# Shaping a nanobody against a Mov34/MPN/PAD-1 family protein

A tyrosine stands out at this binding site, offering its aromatic ring beside a strand-borne patch of valine and leucines. It belongs to the target, a Mov34/MPN/PAD-1 family protein from Paenibacillus, possibly represented here by one domain.

Target sequence: MRPATVQLSAPAHQQLLDHSQTAAPEECCGLLLRSHANPPLVYHTYVKLQNAATNRTHTFQLEQHQLIDLVYRYPRSKWDILFVHSHPSAPPVLSQADIQGLALSSSLFSGLLIVSLQHGNEHPTYACYEV

Starting nanobody: QVQLVESGGGSVQAGGSLRLSCAASGSSIAELPVAWFRQAPGKGREGVAVINNQLGKYDAVKGRFTISQDNAKNTLYLQMNSLKPEDTAMYYCAAANYIVIWAGRISAEYFDYWGQGTQVTVSS

Folding the sequences together gives this model.
């Protein structure tokens, strides 16, 4: 994965931020979606996912039925998909836990976006990576 | 829709300072990503500084240039200090419709609205 510059709509960005802030100190999971059919090619939709991990303050986990539903609803032939998760207390950098948590499902996504709240809710920081 | 008009350009000796202004109209720039770009003769447009009010500031010119914004006046500023002859360029104000998360250098392709530019000339 390599660092990527991406564009988001203001509503999708706000939904992502609200989700991460509400879930803190737990990690949240979600998706940013960009349709191939509608220029400009901007991530305009945010979809919340449930973090199914046992210890949600330190890890995230996706349930298999969520992954199956994503493949049905958002085929990669028509959609770009960013997997989104939050770091309530860590920088927006891929951890070994993040890499391991995504290993089996990484082919489903075009990339990932990390939102960090380590500097407080008023100062979110971001990193985006593409496959 | 946003309209942008730059002012404050001119000629200055090396080591001098200039302050550029960019007056915005049509819509508030408080919620938009805004930036200064420059274009020297024979080169492409180069990002100088950006404000994304939801994501913070980025400055590409090693602390010599400071971007700022006065939301009450709907105006973007570029304070340029310690000017060098290589800073000679047309300077452009720009704004974008969408939030941009940068992985690297500021790129003009992500900006939707542009001013006509103001010339800055720095003599040695």
């Amino acid at each position: 994965m390599r660092p990527a510059t991406v564009q988001l709509s203001a509503p999708a960005h706000q939904q992502l931020l609200d989700h991460s802030q509400t879930a803190a100190p737990e990690e949240c999971c979600g998706l940013l979606l960009r349709s191939h059919a509608n220029p400009p090619l901007v991530y305009h939709t945010y979809v919340k996912l449930q973090n199914a991990a046992t210890n949600r303050t330190h890890t995230f986990q996706l349930e298999q039925h969520q992954l199956i539903d994503l493949v049905y609803r958002y085929p990669r032939s028509k959609w770009d998909i960013l997997f989104v998760h939050s770091h309530p207390s860590a920088p927006p950098v891929l951890s070994q836990a993040d890499i391991q948590g995504l290993a089996l499902s990484s082919s489903l996504f075009s990339g990932l976006l990390i939102v960090s709240l380590q500097h407080g809710n008023e100062h979110p920081t971001y990193a985006c990576y593409e496959v | 829709q946003v309209q942008l008009v730059e002012s404050g350009g001119g000629s200055v000796q090396a080591g001098g300072s200039l302050r550029l202004s960019c007056a915005a109209s049509g819509s508030s720039i408080a919620e938009l990503p805004v930036a200064w770009f420059r274009q020297a003769p024979g080169k492409g447009r180069e990002g100088v500084a950006v404000i994304n009010n939801q994501l913070g500031k980025y400055d590409a010119v090693k602390g010599r240039f400071t971007i700022s914004q006065d939301n009450a006046k709907n105006t973007l500023y570029l304070q340029m200090n310690s000017l060098k002859p290589e800073d000679t360029a047309m300077y452009y104000c720009a704004a974008a419709n969408y939030i941009v998360i940068w992985a690297g250098r500021i790129s003009a392709e992500y900006f939707d609205y542009w001013g006509q530019g103001t010339q800055v000339t720095v003599s040695s």

All structures and binding effects described here are computed predictions, and none has been measured. Numbering runs sequentially along each chain, without an antibody scheme.

Initially, the binder's CDR3 loop lies along a target strand, with Ile99 and Ile101 forming backbone hydrogen bonds to target Leu8 and Val6, respectively. Each step edits the working design, the best so far, and its edits are kept only if the result ranks higher.

## Tyr98Thr + Ile101Tyr

What happens when one CDR3 position loses a ring and another gains one?

The predicted effect is strongly negative. Binder Tyr98 had rested on target Pro40 and Val42, and Ile101 on target Val6, Leu8, Leu113 and Tyr126. The variant cannot be placed reliably; threonine may be too small for the first patch, or tyrosine too bulky for the second.

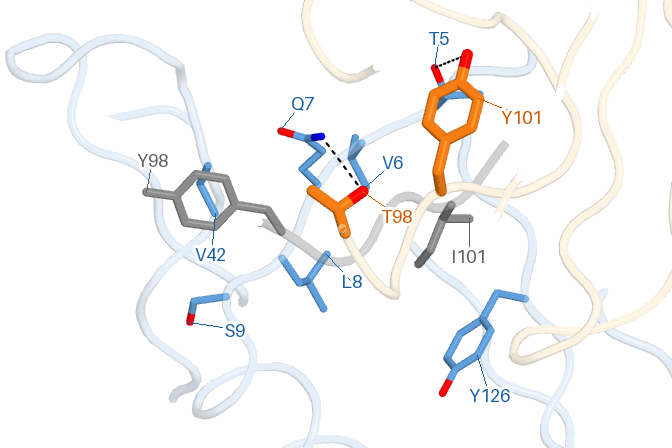
Tyr98Thr + Ile101Tyr, with old side chains gray, new ones orange, and target residues including Val6, Val42 and Tyr126 blue. In every panel, a dashed line is a polar contact in that particular model; the text counts only contacts that most of the models share.

## Leu55Arg + Val100Ile

How does a charge in CDR2 fare alongside a larger CDR3 residue?

This pair ranks higher and enters the working design. Binder Leu55 lay against target Tyr126, whereas Arg55 only grazes target Gln14, Glu122, His123 and Pro124. Binder position 100 stays peripheral, and Ile101 loses its contact with target Leu8, so the contacts leave the gain unexplained.

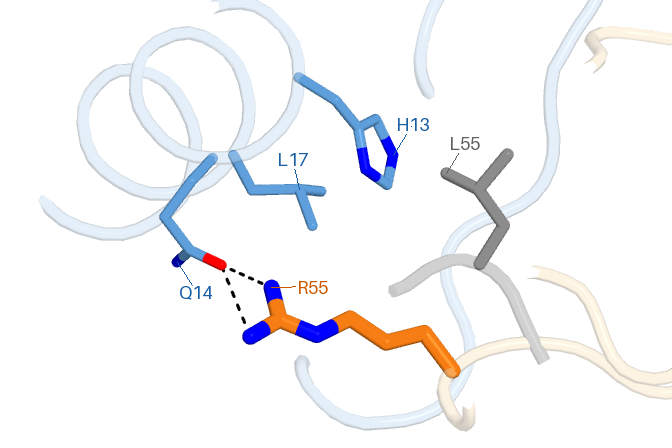
Leu55Arg near target His13, Gln14 and Leu17, with the old binder laid onto the new pose.

## Tyr98Met + Ala103Asn

What do a flexible methionine and a polar asparagine do in CDR3?

They are predicted to be strongly deleterious, and no dependable pose emerges. Methionine may fit target Pro40 and Val42 less well than a flat ring, or asparagine may crowd target Pro3 and Ala4, where alanine sat.

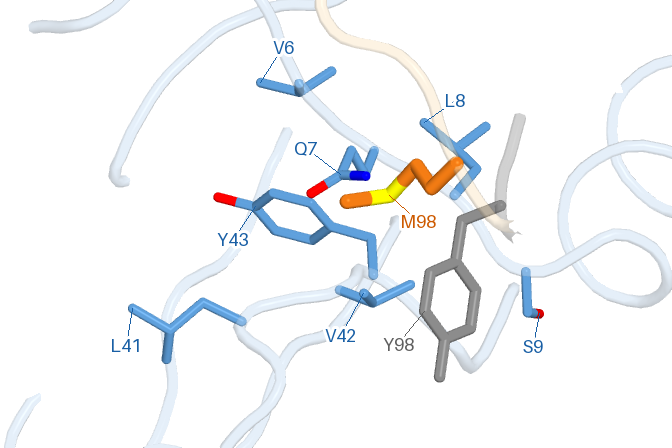
Tyr98Met laid onto the earlier pose, near target Gln7, Leu8 and Val42.

## Tyr98Arg + Ile99Leu + Tyr110Ser

What if two tyrosines give way while an isoleucine changes its branching?

The variant ranks far lower. Binder Tyr98 had covered target Pro40 and Val42, Ile99 target Leu8 and His13, and Tyr110 target Thr5 and Gln7. The new placement is uncertain, so lost aromatic packing is only a plausible cause.

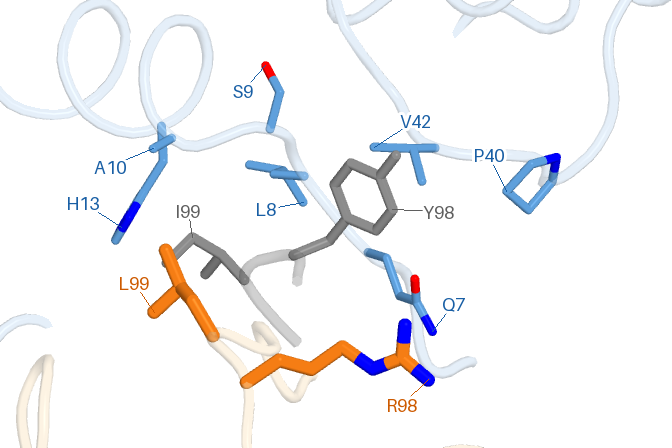
Tyr98Arg + Ile99Leu beside target Leu8, His13, Pro40 and Val42.

## Ile101Val + Ala103Ile

How does shifting bulk along the loop play out?

The predicted effect is large and negative. Binder Val101 keeps isoleucine's contacts and adds target Leu8, but Ile103 loses alanine's packing with target Pro3 and Ala4 and its backbone hydrogen bond to Thr5. This suggests that bulk at 103 is costly, despite new contacts with target Gln7 elsewhere.

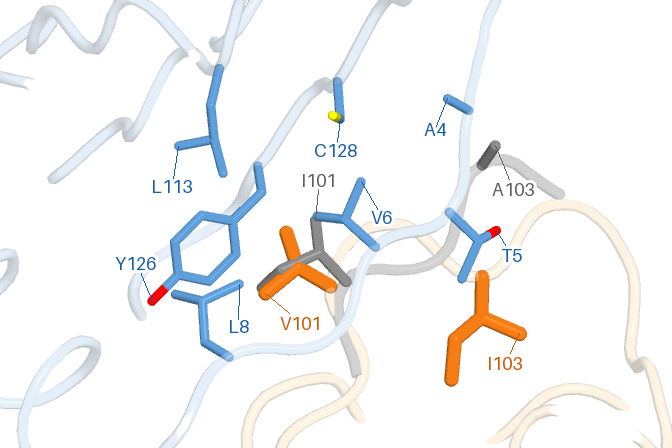
Ile101Val + Ala103Ile with target Ala4, Thr5, Val6 and Leu113.

## Arg55Lys + Ile99Tyr

What comes of exchanging basic residues and adding a ring?

The combination is predicted to be beneficial and is carried forward. Binder Tyr99 keeps the backbone bond to target Leu8 and the contact with His13, and trades packing on Leu8 for Tyr126. Its ring plausibly suits these two aromatic neighbours. Binder Tyr98 and Ile100 now meet target Gln7, and Ile101 regains target Leu8, while Lys55 merely brushes target Thr125.

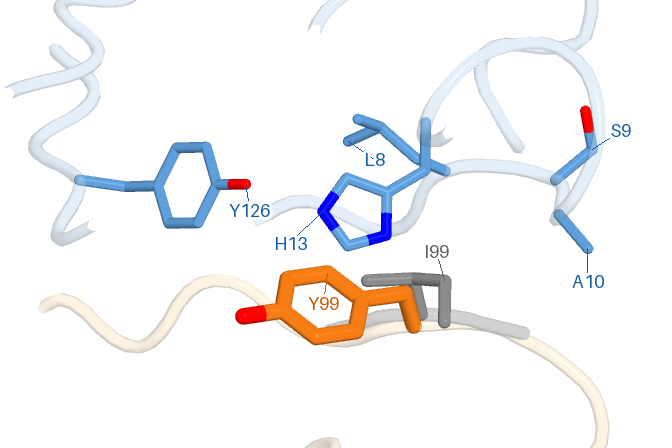
Ile99Tyr with target Leu8, His13 and Tyr126.

## Asn53Lys + Tyr99Arg

How are two more positive charges received?

The design ranks much lower, with no reliable pose. Binder Asn53 had only skimmed target His13, so the likelier cause is replacing the ring against target His13 and Tyr126 with a charged, flexible chain.

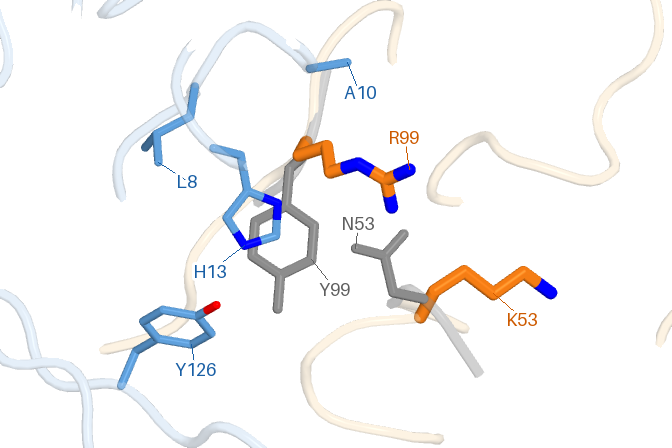
Asn53Lys + Tyr99Arg near target His13 and Tyr126.

## Asn52Gln + Lys55Arg + Asn97Gly

What if arginine returns while two asparagines are replaced?

The predicted effect is positive, and all three edits join the working design. Where lysine hardly reached the target, Arg55 now lies against target His123 and hydrogen-bonds to the Pro124 backbone. Binder positions 52 and 97 make no lasting contact before or after. Since arginine lacked this grip earlier, changes around it may help position the loops.

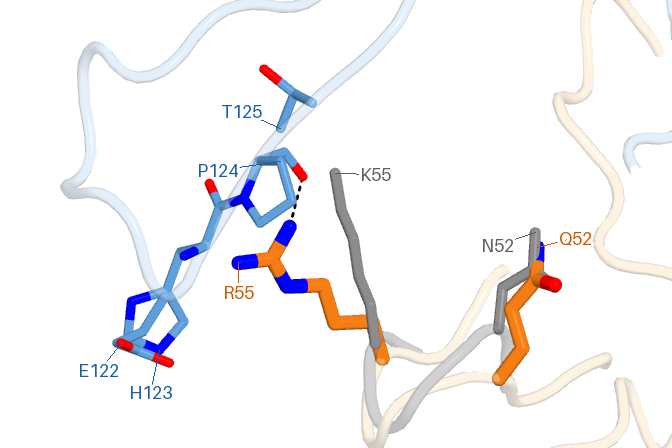
Asn52Gln + Lys55Arg with target Glu122, His123, Pro124 and Thr125.

## Arg55Gly + Tyr110Ser

What follows from trimming two large side chains?

Trimming is predicted to be highly deleterious. Binder Gly55 lets go of target His123 and Pro124. Ser110 keeps a backbone hydrogen bond to target Gln7 but loses the ring's packing on Thr5 and Gln7, and binder Ile100 also leaves Gln7. Either edit could be responsible.

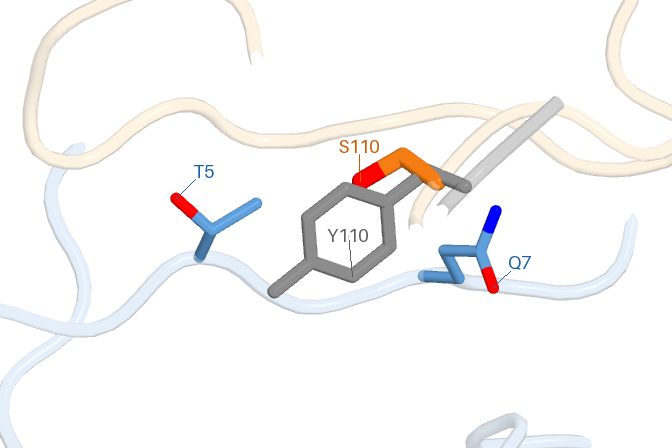
Tyr110Ser beside target Thr5 and Gln7.

## Tyr99Phe + Ala103Val

How does a more hydrophobic CDR3 compare?

It ranks lower. Binder Phe99 still meets target Leu8, His13 and Tyr126, and Val103 keeps target Pro3, Ala4 and Thr5. These unchanged contacts cannot show whether the missing hydroxyl or the added bulk matters.

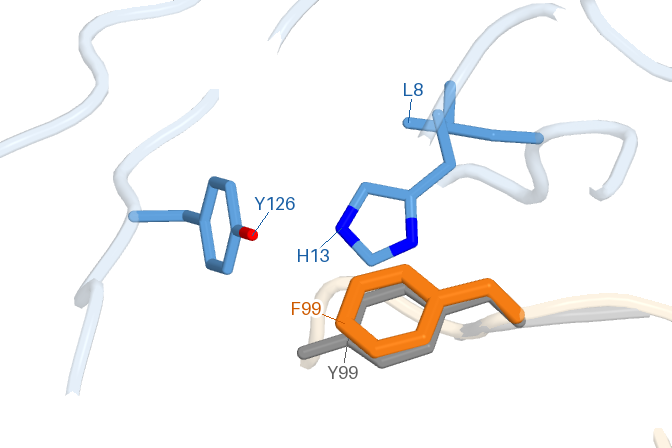
Tyr99Phe with target Leu8, His13 and Tyr126.

## Arg55Ser + Tyr110Ile

What about serine in CDR2 and isoleucine in place of a ring?

Their predicted effect is negative. Binder Ser55 loses arginine's contacts, probably for lack of reach. Ile110 still covers target Thr5 and Gln7 but drops the backbone hydrogen bond to Gln7, while binder Tyr98 gains one.

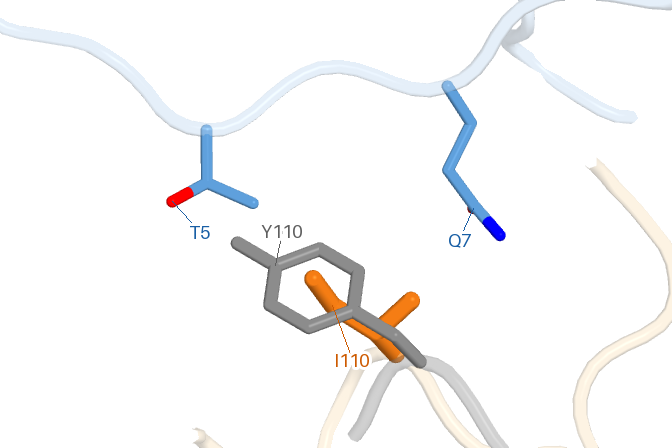
Tyr110Ile beside target Thr5 and Gln7.

## Arg55Tyr + Ala103Leu

How does the site respond to an aromatic at 55 and leucine at 103?

The result ranks far lower. Binder Tyr55 touches target Leu17 and Pro124 without arginine's hydrogen bond. Leu103 keeps target Pro3 and reaches Ala127 and Tyr129, but gives up Ala4 and the bond to Thr5. The new packing apparently cannot repay these losses.

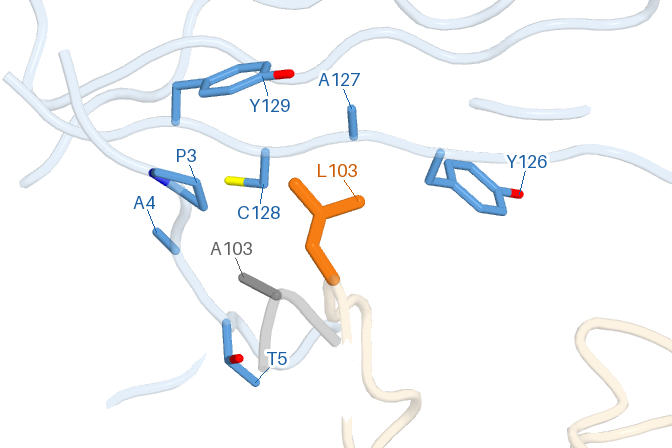
Ala103Leu among target Pro3, Ala4, Ala127 and Tyr129.

## Arg55Asn + Tyr99Phe + Ile101Arg

What happens when the charge moves into CDR3 and a hydroxyl is removed?

The set is predicted to be strongly deleterious, leaving no trustworthy pose. Burying arginine where binder Ile101 met target Val6, Leu8, Leu113 and Tyr126 is probably costly, although the other edits may contribute.

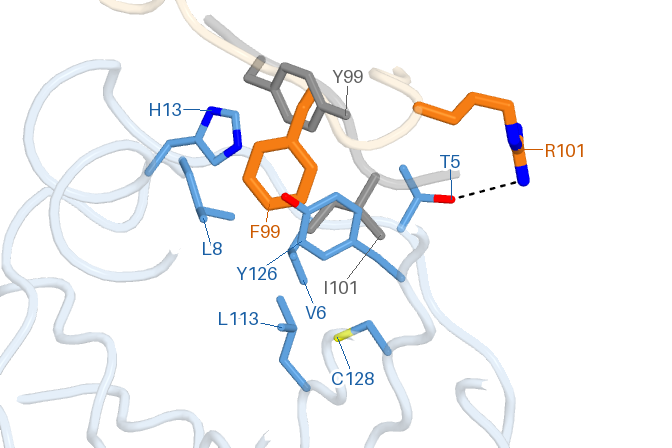
Tyr99Phe + Ile101Arg near target Val6, His13, Leu113 and Tyr126.

## Tyr99Asn + Tyr110Ala

What if small residues replace two interface rings?

A large negative effect is predicted. Binder Asn99 hydrogen-bonds to target His13 but loses Tyr126, and Ala110 retains only the backbone bond to target Gln7. Binder Tyr98 and Ile100 also leave Gln7, while Arg55 switches its bond from target Pro124 to His123. Polar contacts seem a poor substitute for ring packing here.

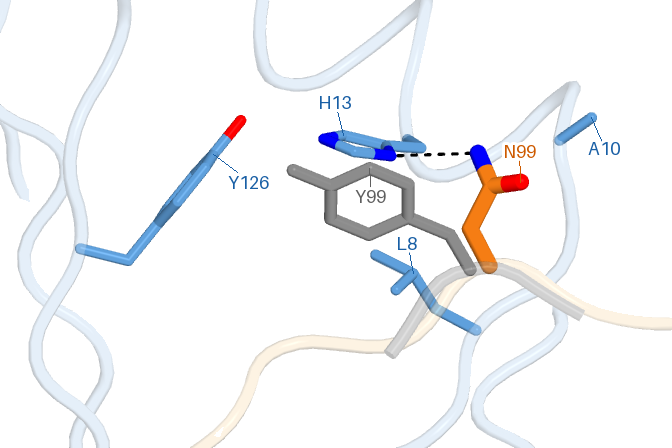
Tyr99Asn with target Leu8, His13 and Tyr126.

## Tyr99Phe + Tyr110Asp

How does phenylalanine fare when paired with an acid?

The pair ranks lower. Binder Phe99 preserves tyrosine's contacts, while Asp110 hydrogen-bonds to target Gln7 without covering it or Thr5. Binder Tyr98 and Ile100 lose Gln7 too, and Ile101 trades target Leu8 for Ala127, suggesting a looser fit along the strand.

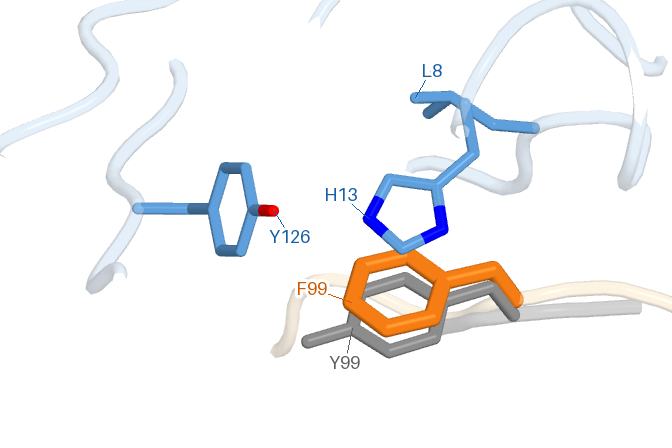
Tyr99Phe beside target Leu8, His13 and Tyr126.

## Arg55Tyr + Tyr110Asp

And when that acid accompanies a tyrosine in CDR2?

The predicted effect is strongly negative. Binder Tyr55 holds no steady contact, Asp110 only grazes target Thr5 and Gln7, and binder Tyr98 and Ile100 slip off Gln7. Losing both the arginine's and the ring's contacts probably compounds the cost.

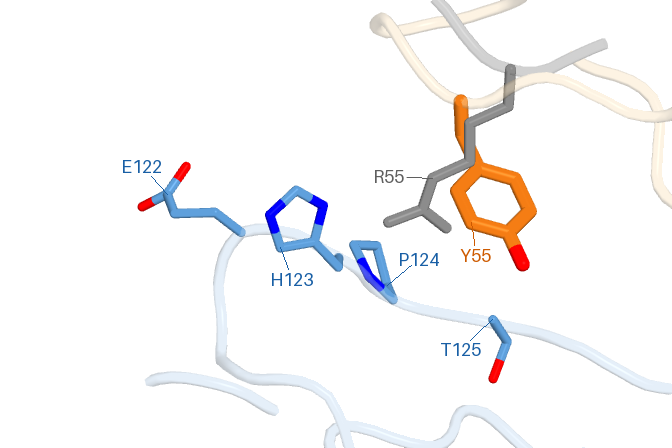
Arg55Tyr near target Glu122, His123, Pro124 and Thr125.

## Tyr99Arg + Ile101Trp

What do arginine and tryptophan bring to the strand-pairing positions?

They rank far lower, and the binder's placement becomes uncertain. Tryptophan may overfill isoleucine's place by target Val6 and Leu113, while arginine removes the ring facing target His13 and Tyr126.

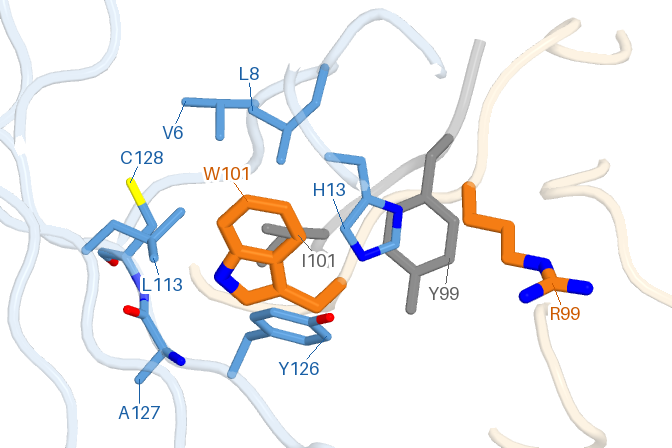
Tyr99Arg + Ile101Trp among target Val6, His13, Leu113 and Tyr126.

## Tyr98Leu + Gly104Val + Tyr110Trp

What results from resizing two tyrosines and replacing a glycine?

These edits are predicted to be highly deleterious, with no convincing pose. Leucine may underfill binder Tyr98's place on target Gln7, Leu8, Pro40 and Val42. Alternatively, tryptophan may crowd target Thr5, or valine may restrict a bend that glycine allowed.

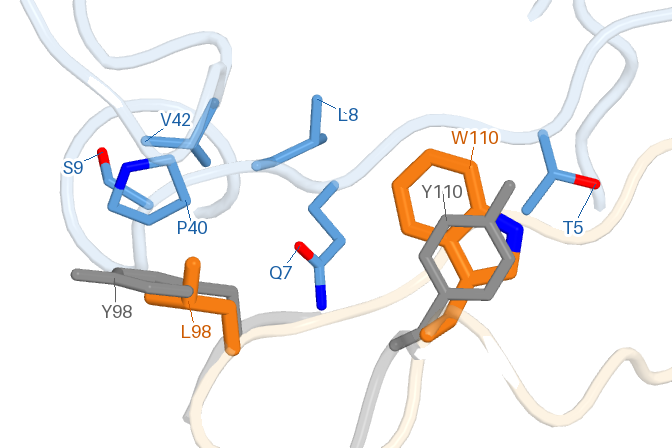
Tyr98Leu + Tyr110Trp with target Thr5, Gln7, Pro40 and Val42.

## The overall best design

The best design carries Asn52Gln + Leu55Arg + Asn97Gly + Ile99Tyr + Val100Ile. It ranks far higher than the start, and its interface is predicted with confidence.

Final nanobody: QVQLVESGGGSVQAGGSLRLSCAASGSSIAELPVAWFRQAPGKGREGVAVIQNQRGKYDAVKGRFTISQDNAKNTLYLQMNSLKPEDTAMYYCAAAGYYIIWAGRISAEYFDYWGQGTQVTVSS

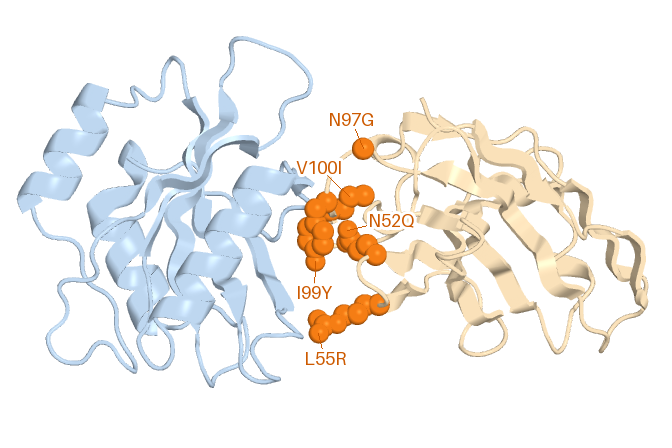
The final complex, with the target pale blue, the binder pale orange, and side chains that differ from the start as orange spheres.

## What does this target want from a binder?

The predictions favor a CDR3 whose backbone pairs with target Val6 and Leu8 through binder positions 101 and 99. They favor isoleucine at 101 for the hydrophobic patch, a small alanine at 103 against target Pro3 and Ala4, and three binder tyrosines: Tyr98 on target Pro40 and Val42, Tyr99 on target His13 and Tyr126, and Tyr110 on target Thr5 and Gln7. Binder Ile100 and the unedited Trp102 add packing along the strand, while Arg55 supplies a long hydrogen-bond donor for target Pro124.

Because edits always come in groups, these individual preferences are inferences. Together, the predictions argue against charge or large rings at binder position 101, extra bulk at 103, a short or aromatic replacement for Arg55, and giving up any of the three tyrosines.